Designing a minibinder against a Burkholderiales deacetylase

A tryptophan stands out on one helix of this Burkholderiales deacetylase, its broad ring surrounded by leucines and arginines, with a stretch of loops nearby. This is the site for a 65-residue minibinder made of two helices and an acidic connecting loop. All structures here are computed, and every outcome comes from scoring those modelled interfaces rather than from measurement.

Target sequence: MAGAVCVVLHDVSPARWEGCQRVIKELRRCAADAGVALPLTLLVVPRMHGDAALPARYLHWLHGMAGAGHELALHGLTHRDEGPPLRGLRDYLLRRHYTAGEGEFAALSHADATRRLNEGRAWAQTHGLPMSGFVAPAWLLGESGLQAAADAGFAHTCTLNEVIALPHRQAMPAPSLVFSTRAAWRRGLSLAWNPLVARRARRAPLLRLELHPGDGDHRAVVRCWTGLLSEALRTRAPLRLAEAAQMARRFQA

Starting binder: MKELKKFADFIFNIFTQFYYHHVGFDDDGDGDDDDDDDRDPFIFLIFLLMIAFMRLLLLLEEEEE

Backbone model:
């Protein structure tokens, strides 16, 4: 039984652009070797860690990617947890220790989440970048943020383990292959873990390859995820997240 | 039979969350100073045990098929 695979590139931003291009180069090699068109989903951060710079070359590149059939989706506004003051040890552990301050939407009220989503959508509209999907930084999206995304008219979102069609929140399991590259021990464990996820997911209707700009920077990591992708492409149809959301609507029927 | 599958799904979800938050979360957009590689030897050891347990669960699930 054939399933689907989504290739999602996180943290697309001017500061991460060169890493994104290195990853995309490897993806194009995989697609060429498999003889398939490989549409990507690019998760765009308008003001990555507060940096609002938008070089004309980068914006032109985003338009080119969209025009080539790749999906652009909103990946928060800043990718930084600037939510309310910390309230005790539990809140500190979640928002600072475990997420390294990257969970922008982890503790936002509905009003604050709505404001940020509207601001990101307005940014996309101003620059002519269609974005029907939203993916929360660190996949941390509280109930308020999820409702805000639905209210804002986004057609889909996701978590670490599921793709969710909006506004009715039809969810489908979607195992994620996720690599960690900033330290040698992280790379080693990623190389051991992700093949197990892929093996267990062999029957899942949707597999996601969740790439970050640094995933093109280490040969062993590149060899691993390109190998897993090449294997997935033998039996799975490559989809954008918007198309996977349509699968989620049918899965919940 | 169903109980093994439900148990394995539950354990896999827990390990996936733990993996992401301790190993897989590499979403530091402008972090260029990262020297915590050798500061978490216990996390590394815990993950080796988790990986071994997941391999066992995969083998058990495959036998039930």
């Amino acid at each position: 039984m054939a399933g689907a695979v989504c290739v999602v590139l996180h943290d697309v931003s001017p500061a991460r652009w060169e890493g994104c291009q290195r990853v995309i180069k490897e993806l194009r090699r995989c697609a060429a070797d498999a003889g398939v068109a490989l549409p990507l989903t690019l998760l765009v951060v308008p003001r990555m860690h507060g940096d609002a710079a938008l070089p004309a070359r980068y914006l032109h590149w985003l338009h080119g990617m969209a025009g080539a059939g790749h999906e652009l989706a909103l990946h928060g506004l800043t990718h930084r947890d600037e939510g309310p003051p910390l309230r005790g040890l539990r809140d500190y552990l979640l928002r600072r220790h475990y997420t390294a301050g990257e969970g922008e939407f982890a503790a936002l009220s509905h009003a604050d989440a709505t404001r940020r989503l509207n601001e990101g959508r307005a940014w996309a509209q101003t620059h002519g970048l269609p974005m029907s999907g939203f993916v929360a930084p660190a996949w941390l999206l509280g109930e308020s943020g999820l409702q805000a995304a639905a209210d804002a008219g986004f057609a889909h979102t996701c978590t670490l383990n599921e793709v969710i069609a909006l506004p009715h929140r039809q969810a489908m399991p979607a195992p994620s292959l996720v690599f960690s590259t900033r330290a040698a021990w992280r790379r080693g464990l990623s190389l051991a873990w992700n093949p197990l996820v892929a093996r267990r997911a062999r029957r899942a209707p949707l597999l996601r390859l969740e790439l970050h700009p640094g995933d093109g920077d280490h040969r062993a990591v590149v060899r691993c995820w390109t190998g897993l992708l090449s294997e997935a492409l033998r039996t799975r149809a490559p989809l954008r997240l918007a198309e996977a959301a349509q699968m989620a609507r049918r899965f919940q029927a | 039979m169903k109980e093994l599958k439900k148990f394995a799904d539950f354990i896999f979800n827990i390990f996936t969350q733990f993996y992401y938050h301790h190993v897989g979360f590499d979403d530091d957009g402008d972090g260029d100073d990262d020297d915590d590689d050798d500061r978490d030897p216990f996390i590394f050891l815990i993950f080796l045990l988790m990986i071994a347990f997941m391999r066992l669960l995969l083998l058990l699930e495959e036998e039930e098929e």

The tryptophan is the target's Trp193. Mutations always belong to the binder, and residues numbered above 65 always belong to the target. Each round is compared with the baseline, the best design so far.

1. What does Asp27Glu do in the binder's loop? Prediction: the design is level with the baseline by the score and is not kept. Asp27 sits near the like charge of target Glu102. The longer glutamate touches Ala100 and forms a salt bridge and a backbone hydrogen bond with Arg182. The chemistry looks favorable, so the contacts do not explain the tie.

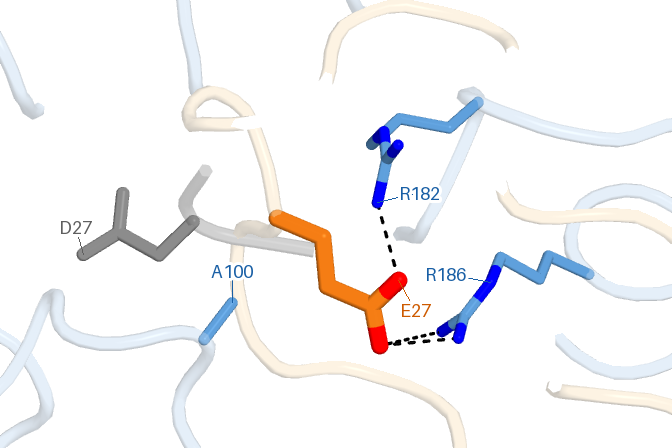
Asp27Glu near target Ala100, Arg182 and Arg186, with the old binder laid onto the new pose, the old side chain gray, the new one orange and target residues blue. Only one of the repeated predictions is pictured each time, with dashes for its possible hydrogen bonds; the text follows the consensus of the predictions, so the two can differ.

2. How do Lys5Phe in the first helix and Asp26Arg in the loop fare? Prediction: the score is about the same, and the baseline stands. Phe5 removes a positive charge near target Arg203 but makes little contact. Arg26 gives up the aspartate's hydrogen bonds to Thr181, finds the backbone of His97, and brings positive charge close to Arg182 and Arg186. One repulsion may simply replace another.

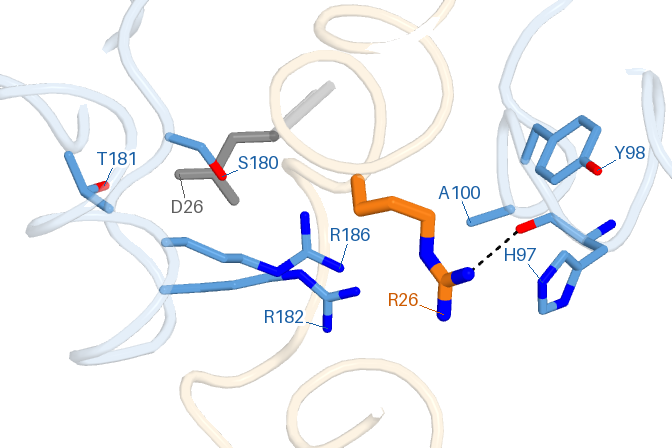
Asp26Arg with target His97, Thr181, Arg182 and Arg186.

3. What follows from Tyr19Arg in the first helix and Glu65Ala at the C-terminus? Prediction: the design is far inferior by the score and is discarded. In the baseline, Tyr19 lies against target Val178, Ser190 and Trp193 and hydrogen-bonds to Ser190, Asn194 and the Val178 backbone, while Glu65 pairs with Arg202 and Arg203. The mutant cannot be placed reliably. Losing such a well-connected ring is a plausible cause, but the lost salt bridges may also matter.

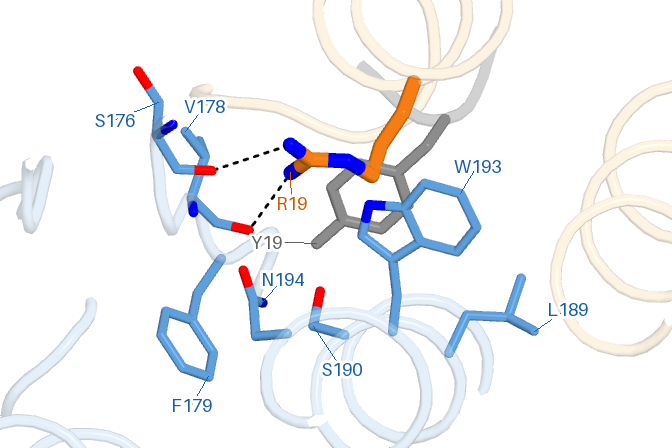
Tyr19Arg with target Val178, Ser190, Trp193 and Asn194.

4. And Phe12Ile in the first helix, with Asp40Thr in the loop? Prediction: the score hardly moves, so neither is retained. Phe12 spans target Trp193, Val197 and Arg200, whereas the smaller isoleucine reaches only Arg200. Thr40 meets Trp185 where the aspartate had no steady partner, and binder Met50 picks up Trp193. These gains may offset the missing ring.

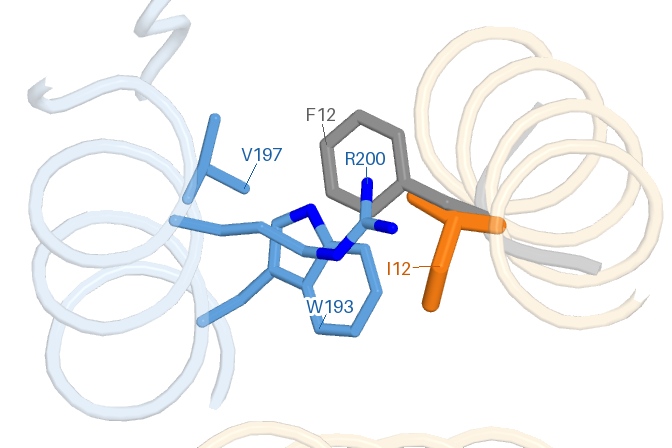
Phe12Ile with target Trp193, Val197 and Arg200.

5. What of three helix mutations, Ala8Val, Phe15Leu and Leu58Met? Prediction: they tie with the baseline by the score and are set aside. Position 8 still only grazes target Arg200, Leu15 keeps the contact with Trp193, and Met58 shifts from Leu196 toward Arg199 while holding Arg200. Binder Tyr20 loses Ala138 and Trp139. Exchanging one hydrophobic side chain for another appears tolerable at these positions.

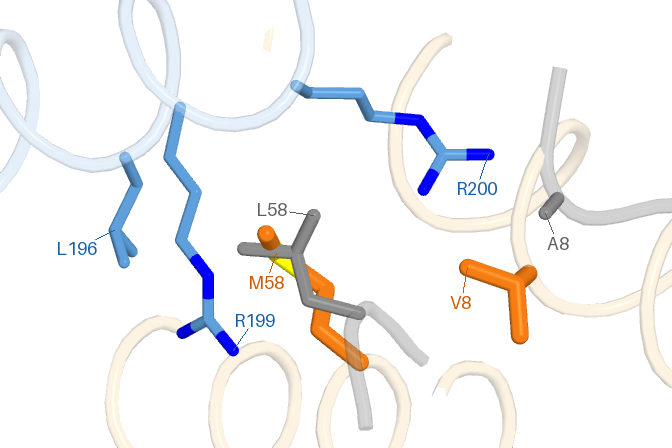
Leu58Met and Ala8Val with target Leu196, Arg199 and Arg200.

6. How does the second helix respond to Phe47Tyr and Ile51Phe? Prediction: this pair is inferior by the score, and the baseline stays. Phe47 originally rests on target Leu189 and Ile51 on Leu196, but the mutant yields no dependable pose. An added hydroxyl may suit this greasy surface poorly, or a second ring may crowd it. The two effects cannot be separated.

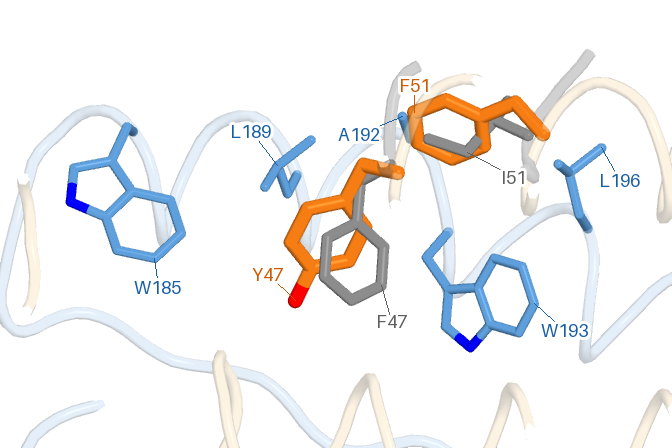
Ile51Phe and Phe47Tyr with target Leu189, Ala192, Trp193 and Leu196.

7. Where do His22Gln in the first helix and Asp34Gln in the loop lead? Prediction: to much the same score, with nothing carried forward. Gln22 leans on target Tyr98 as the histidine does, and position 34 remains at the fringe of Arg182. Binder Tyr20 gains a hydrogen bond to the Ser176 backbone, while Phe12 and Phe15 leave Trp193. Position 22 seems not to require a ring.

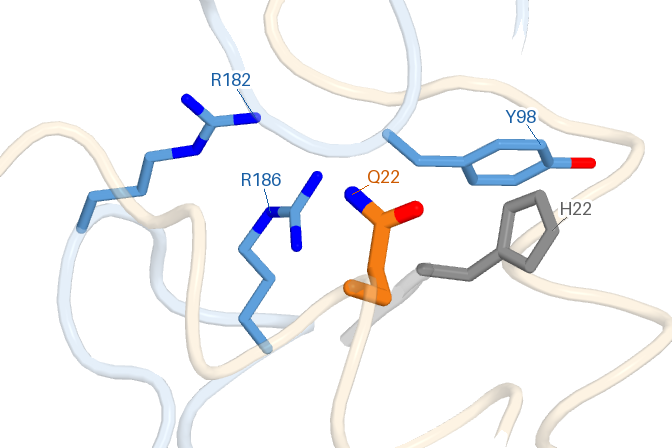
His22Gln with target Tyr98, Arg182 and Arg186.

8. What happens with the loop mutation Asp26Asn alone? Prediction: the design is neither superior nor inferior by the score, and Asp26 remains. Asparagine abandons the aspartate's hydrogen bonds to target Thr181 and Arg182 and touches His212 instead. Binder Asp38 now forms a salt bridge with Arg182, suggesting that another of the loop's acids can stand in.

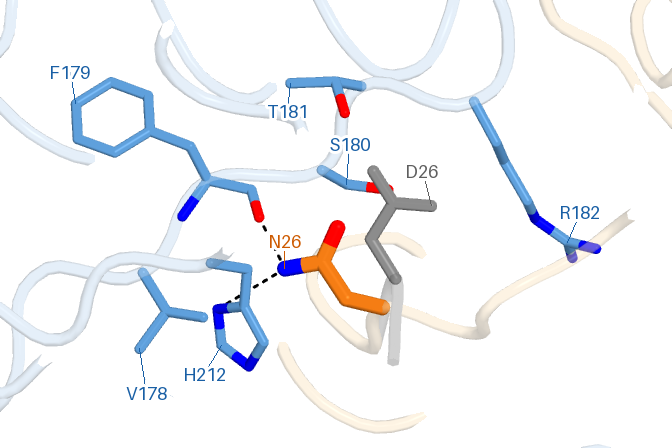
Asp26Asn with target Ser180, Thr181, Arg182 and His212.

9. What about Phe47Met in the second helix? Prediction: it is superior by the score and becomes the baseline. Phenylalanine contacts target Leu189, while methionine reaches both Leu189 and Trp193. Nearby, binder Ile51 gains Ala192 and Met54 gains Leu196, although Phe12 loses Trp193 and Asp26 loses some of its loop contacts. This lone mutation earns the credit, probably because a flexible, unbranched side chain lets the helix settle onto the hydrophobic surface better than a rigid ring does.

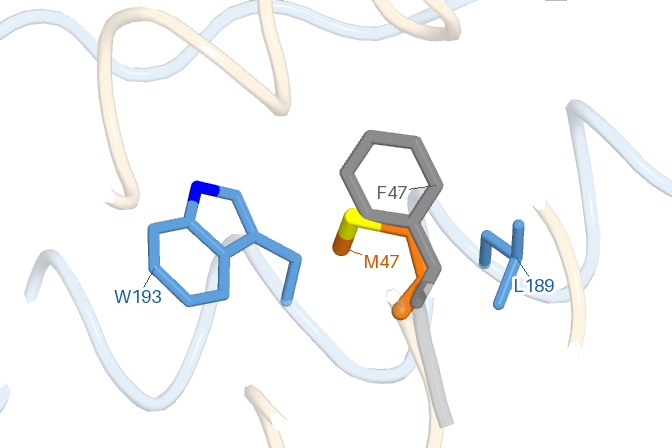
Phe47Met with target Leu189 and Trp193.

10. How do Leu58Gln and Glu65Leu play out toward the C-terminus? Prediction: the result is inferior by the score, so both are dropped. Leu58 nestles among target Leu196, Arg199 and Arg200, which polar glutamine only brushes. Leu65 finds no lasting partner in place of the salt bridges to Arg202 and Arg203. Arginine offers both a greasy stem and a charged tip, and this pair appears to give up contact with each.

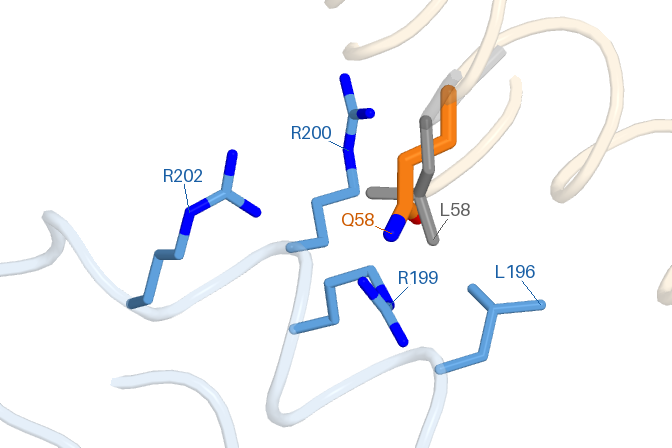
Leu58Gln with target Leu196, Arg199, Arg200 and Arg202.

11. What comes of Asp28Ser and Arg39Tyr in the loop? Prediction: the design is superior by the score, and both mutations enter the baseline. Asp28 only skims the target's Arg16, His49 and Arg182, whereas Ser28 makes a backbone hydrogen bond to target Arg16. Tyr39 lies on Trp185 as the arginine does, and binder Ile43 joins it. A neutral ring may suit this arginine-flanked tryptophan better than a positive charge, though either mutation could be responsible.

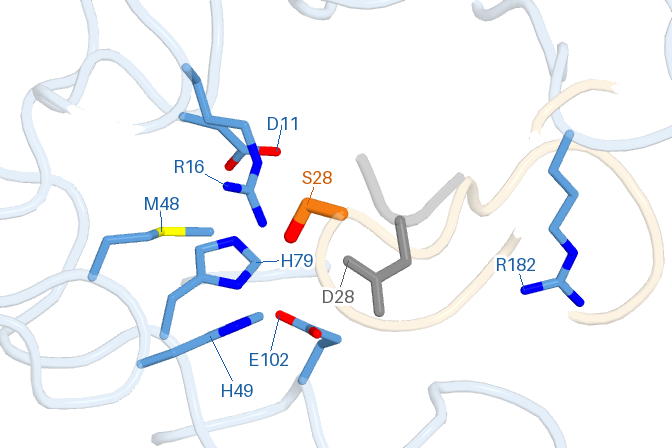
Asp28Ser with target Arg16, His49, Glu102 and Arg182.

12. Where do Phe15Met in the first helix and Phe25Tyr in the loop leave the design? Prediction: about even by the score, with the baseline unchanged. Met15 preserves the contact with target Trp193. Tyr25 keeps the ring against Thr99, Glu102 and Ala138 and adds a hydrogen bond to Glu102. A new hydrogen bond need not pay, perhaps because both partners must first give up water.

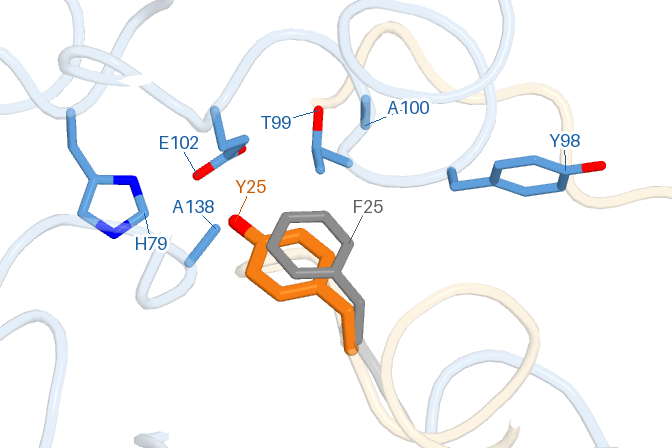
Phe25Tyr with target Thr99, Glu102 and Ala138.

13. What does Thr16Asp do in the first helix? Prediction: it makes no real difference to the score and is not adopted. Threonine touches target Leu160, while aspartate hydrogen-bonds to Trp193, whose ring nitrogen is a natural donor. Binder Ile51 also reaches Trp193. Trading a small packing contact for a polar one appears to break even.

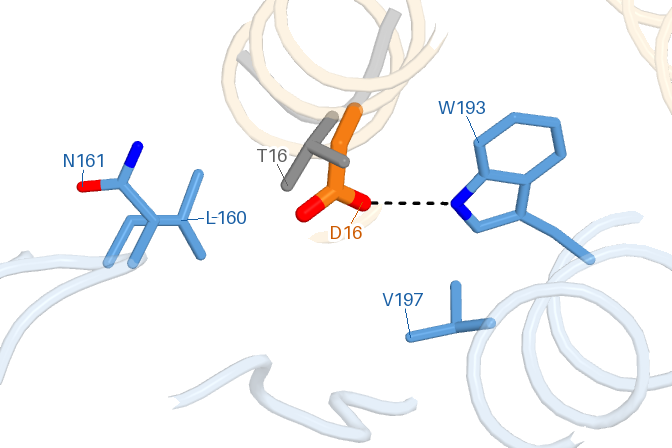
Thr16Asp with target Leu160, Asn161, Trp193 and Val197.

14. And Tyr20Phe with His22Val, in the same helix? Prediction: the pair is inferior by the score and is rejected. Phe20 retains target Ala138, Trp139 and Leu160 but loses the tyrosine's contact with Val178. Val22 gives up both Tyr98 and a backbone hydrogen bond to Arg186. Binder Ile43 and Met47 also slip off Trp185 and Trp193, respectively. Valine may lack the reach of histidine or glutamine, but the missing hydroxyl at position 20 could equally contribute.

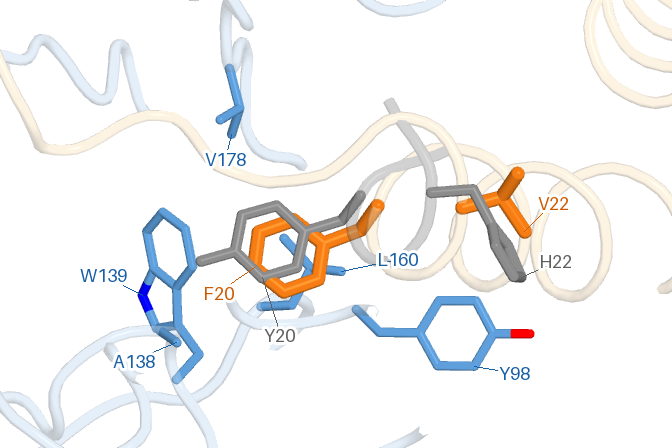
Tyr20Phe and His22Val with target Tyr98, Ala138, Trp139, Leu160 and Val178.

15. How does Thr16Asp fare alongside Asp40Asn in the loop and Arg55Ile in the second helix? Prediction: the score is essentially unchanged, as is the baseline. Asp16 again trades target Leu160 for a hydrogen bond to Trp193, and position 40 stays at the edge of Trp185. Ile55 contacts Leu196 just as the arginine does, suggesting that position 55 contributes through its carbon chain more than its charge.

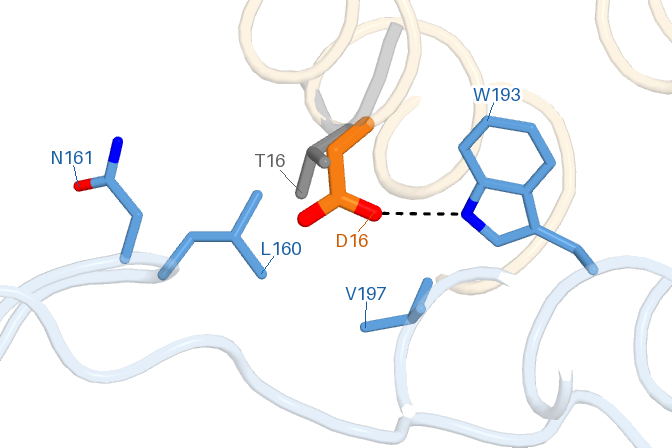
Thr16Asp with target Leu160, Asn161, Trp193 and Val197.

16. What is the effect of Asp26Ser and Ser28Thr in the loop? Prediction: a draw by the score, and neither is kept. Ser26 leaves target Ser180 and Thr181 for His212. Thr28 exchanges the backbone hydrogen bond to target Arg16 for contact with Ala100 and Glu102, and binder Asp27 no longer sits close to Glu102. The loop seems to have several comparable arrangements.

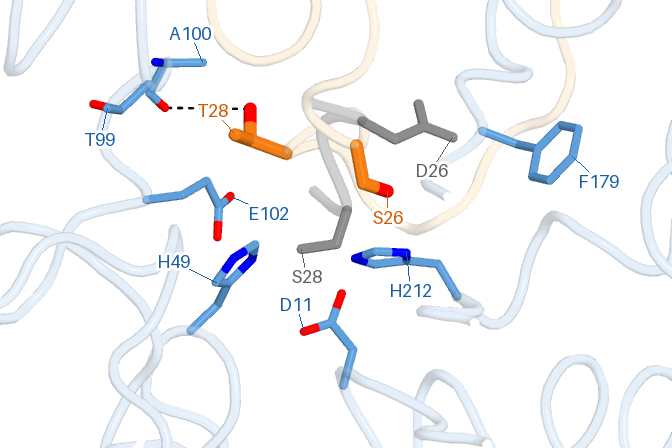
Ser28Thr and Asp26Ser with target Ala100, Glu102 and His212.

17. What about His21Gln, Asp26Tyr and Ile51Leu, spread over both helices and the loop? Prediction: the design roughly matches the baseline by the score and goes no further. Position 21 stays marginal beside target Tyr98. Tyr26 swaps the hydrogen bonds to Thr181 for contact with Arg182. Leu51 keeps Ala192 and moves from Leu196 to Trp193, so either aliphatic isomer seems to fit this surface.

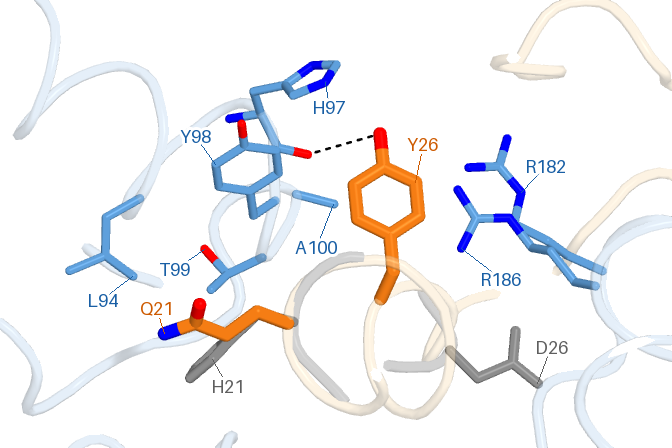
Asp26Tyr and His21Gln with target Tyr98, Arg182 and Arg186.

18. How do Phe12Tyr, Asp27Ser and Leu58Ile fare, one in each segment of the binder? Prediction: the design is superior by the score, and all three join the baseline. Tyr12 keeps target Val197 and Arg200, and Ile58 keeps Leu196, Arg199 and Arg200. Ser27 sheds the aspartate's packing against Ala100 and Arg182 along with its charge near Glu102. Relieved repulsion might help, but easing it in rounds 1 and 16 brings no gain, so the contacts leave the cause unsettled.

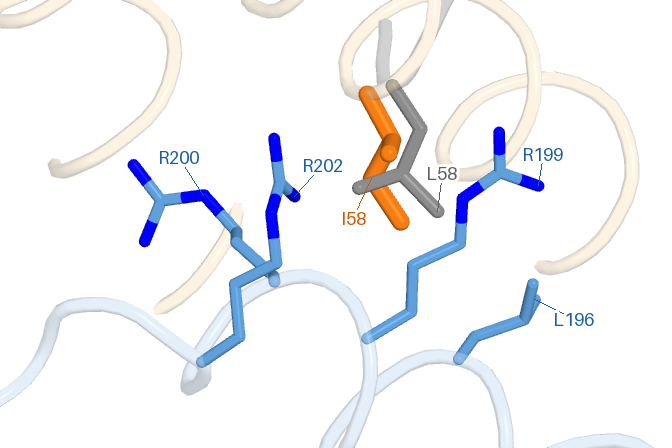
Leu58Ile with target Leu196, Arg199, Arg200 and Arg202.

The best design overall is that of round 18, carrying Phe12Tyr, Asp27Ser, Asp28Ser, Arg39Tyr, Phe47Met and Leu58Ile. It is far superior to the starting binder by the score, and its interface is modelled with confidence.

Final binder: MKELKKFADFIYNIFTQFYYHHVGFDSSGDGDDDDDDDYDPFIFLIMLLMIAFMRLLILLEEEEE

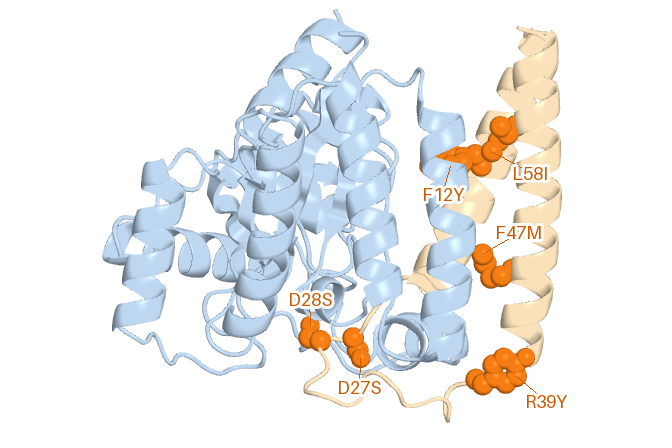
The whole final complex, with the target pale blue, the binder pale orange and the side chains that differ from the start as orange spheres.

What, then, does this target want from a binder? The predictions favor hydrophobic cover along the target helix bearing Leu189, Trp193 and Leu196. Flexible methionine at binder position 47 has the clearest support, accompanied by a nonpolar residue at 15, isoleucine or leucine at 51, Met54, and a hydrophobic side chain at 58. In the first helix they favor keeping Tyr19, which both packs and hydrogen-bonds, Tyr20 against the target's loops, and histidine or glutamine at 22 beside Tyr98.

Around that core, the models favor acids at binder positions 9, 61, 62 and possibly 65, facing the target's run of arginines from Arg199 to Arg203. In the loop, the best design places an aromatic ring at 25 by Ala138, Tyr39 and Asp38 at Trp185, and small neutral serines at 27 and 28 near Glu102, while position 26 accepts many side chains.

The combinations to avoid on these predictions are arginine at 19 with alanine at 65, tyrosine at 47 with phenylalanine at 51, glutamine at 58 with leucine at 65, and phenylalanine at 20 with valine at 22. Each is tested only as a pair, so no single member can take the blame.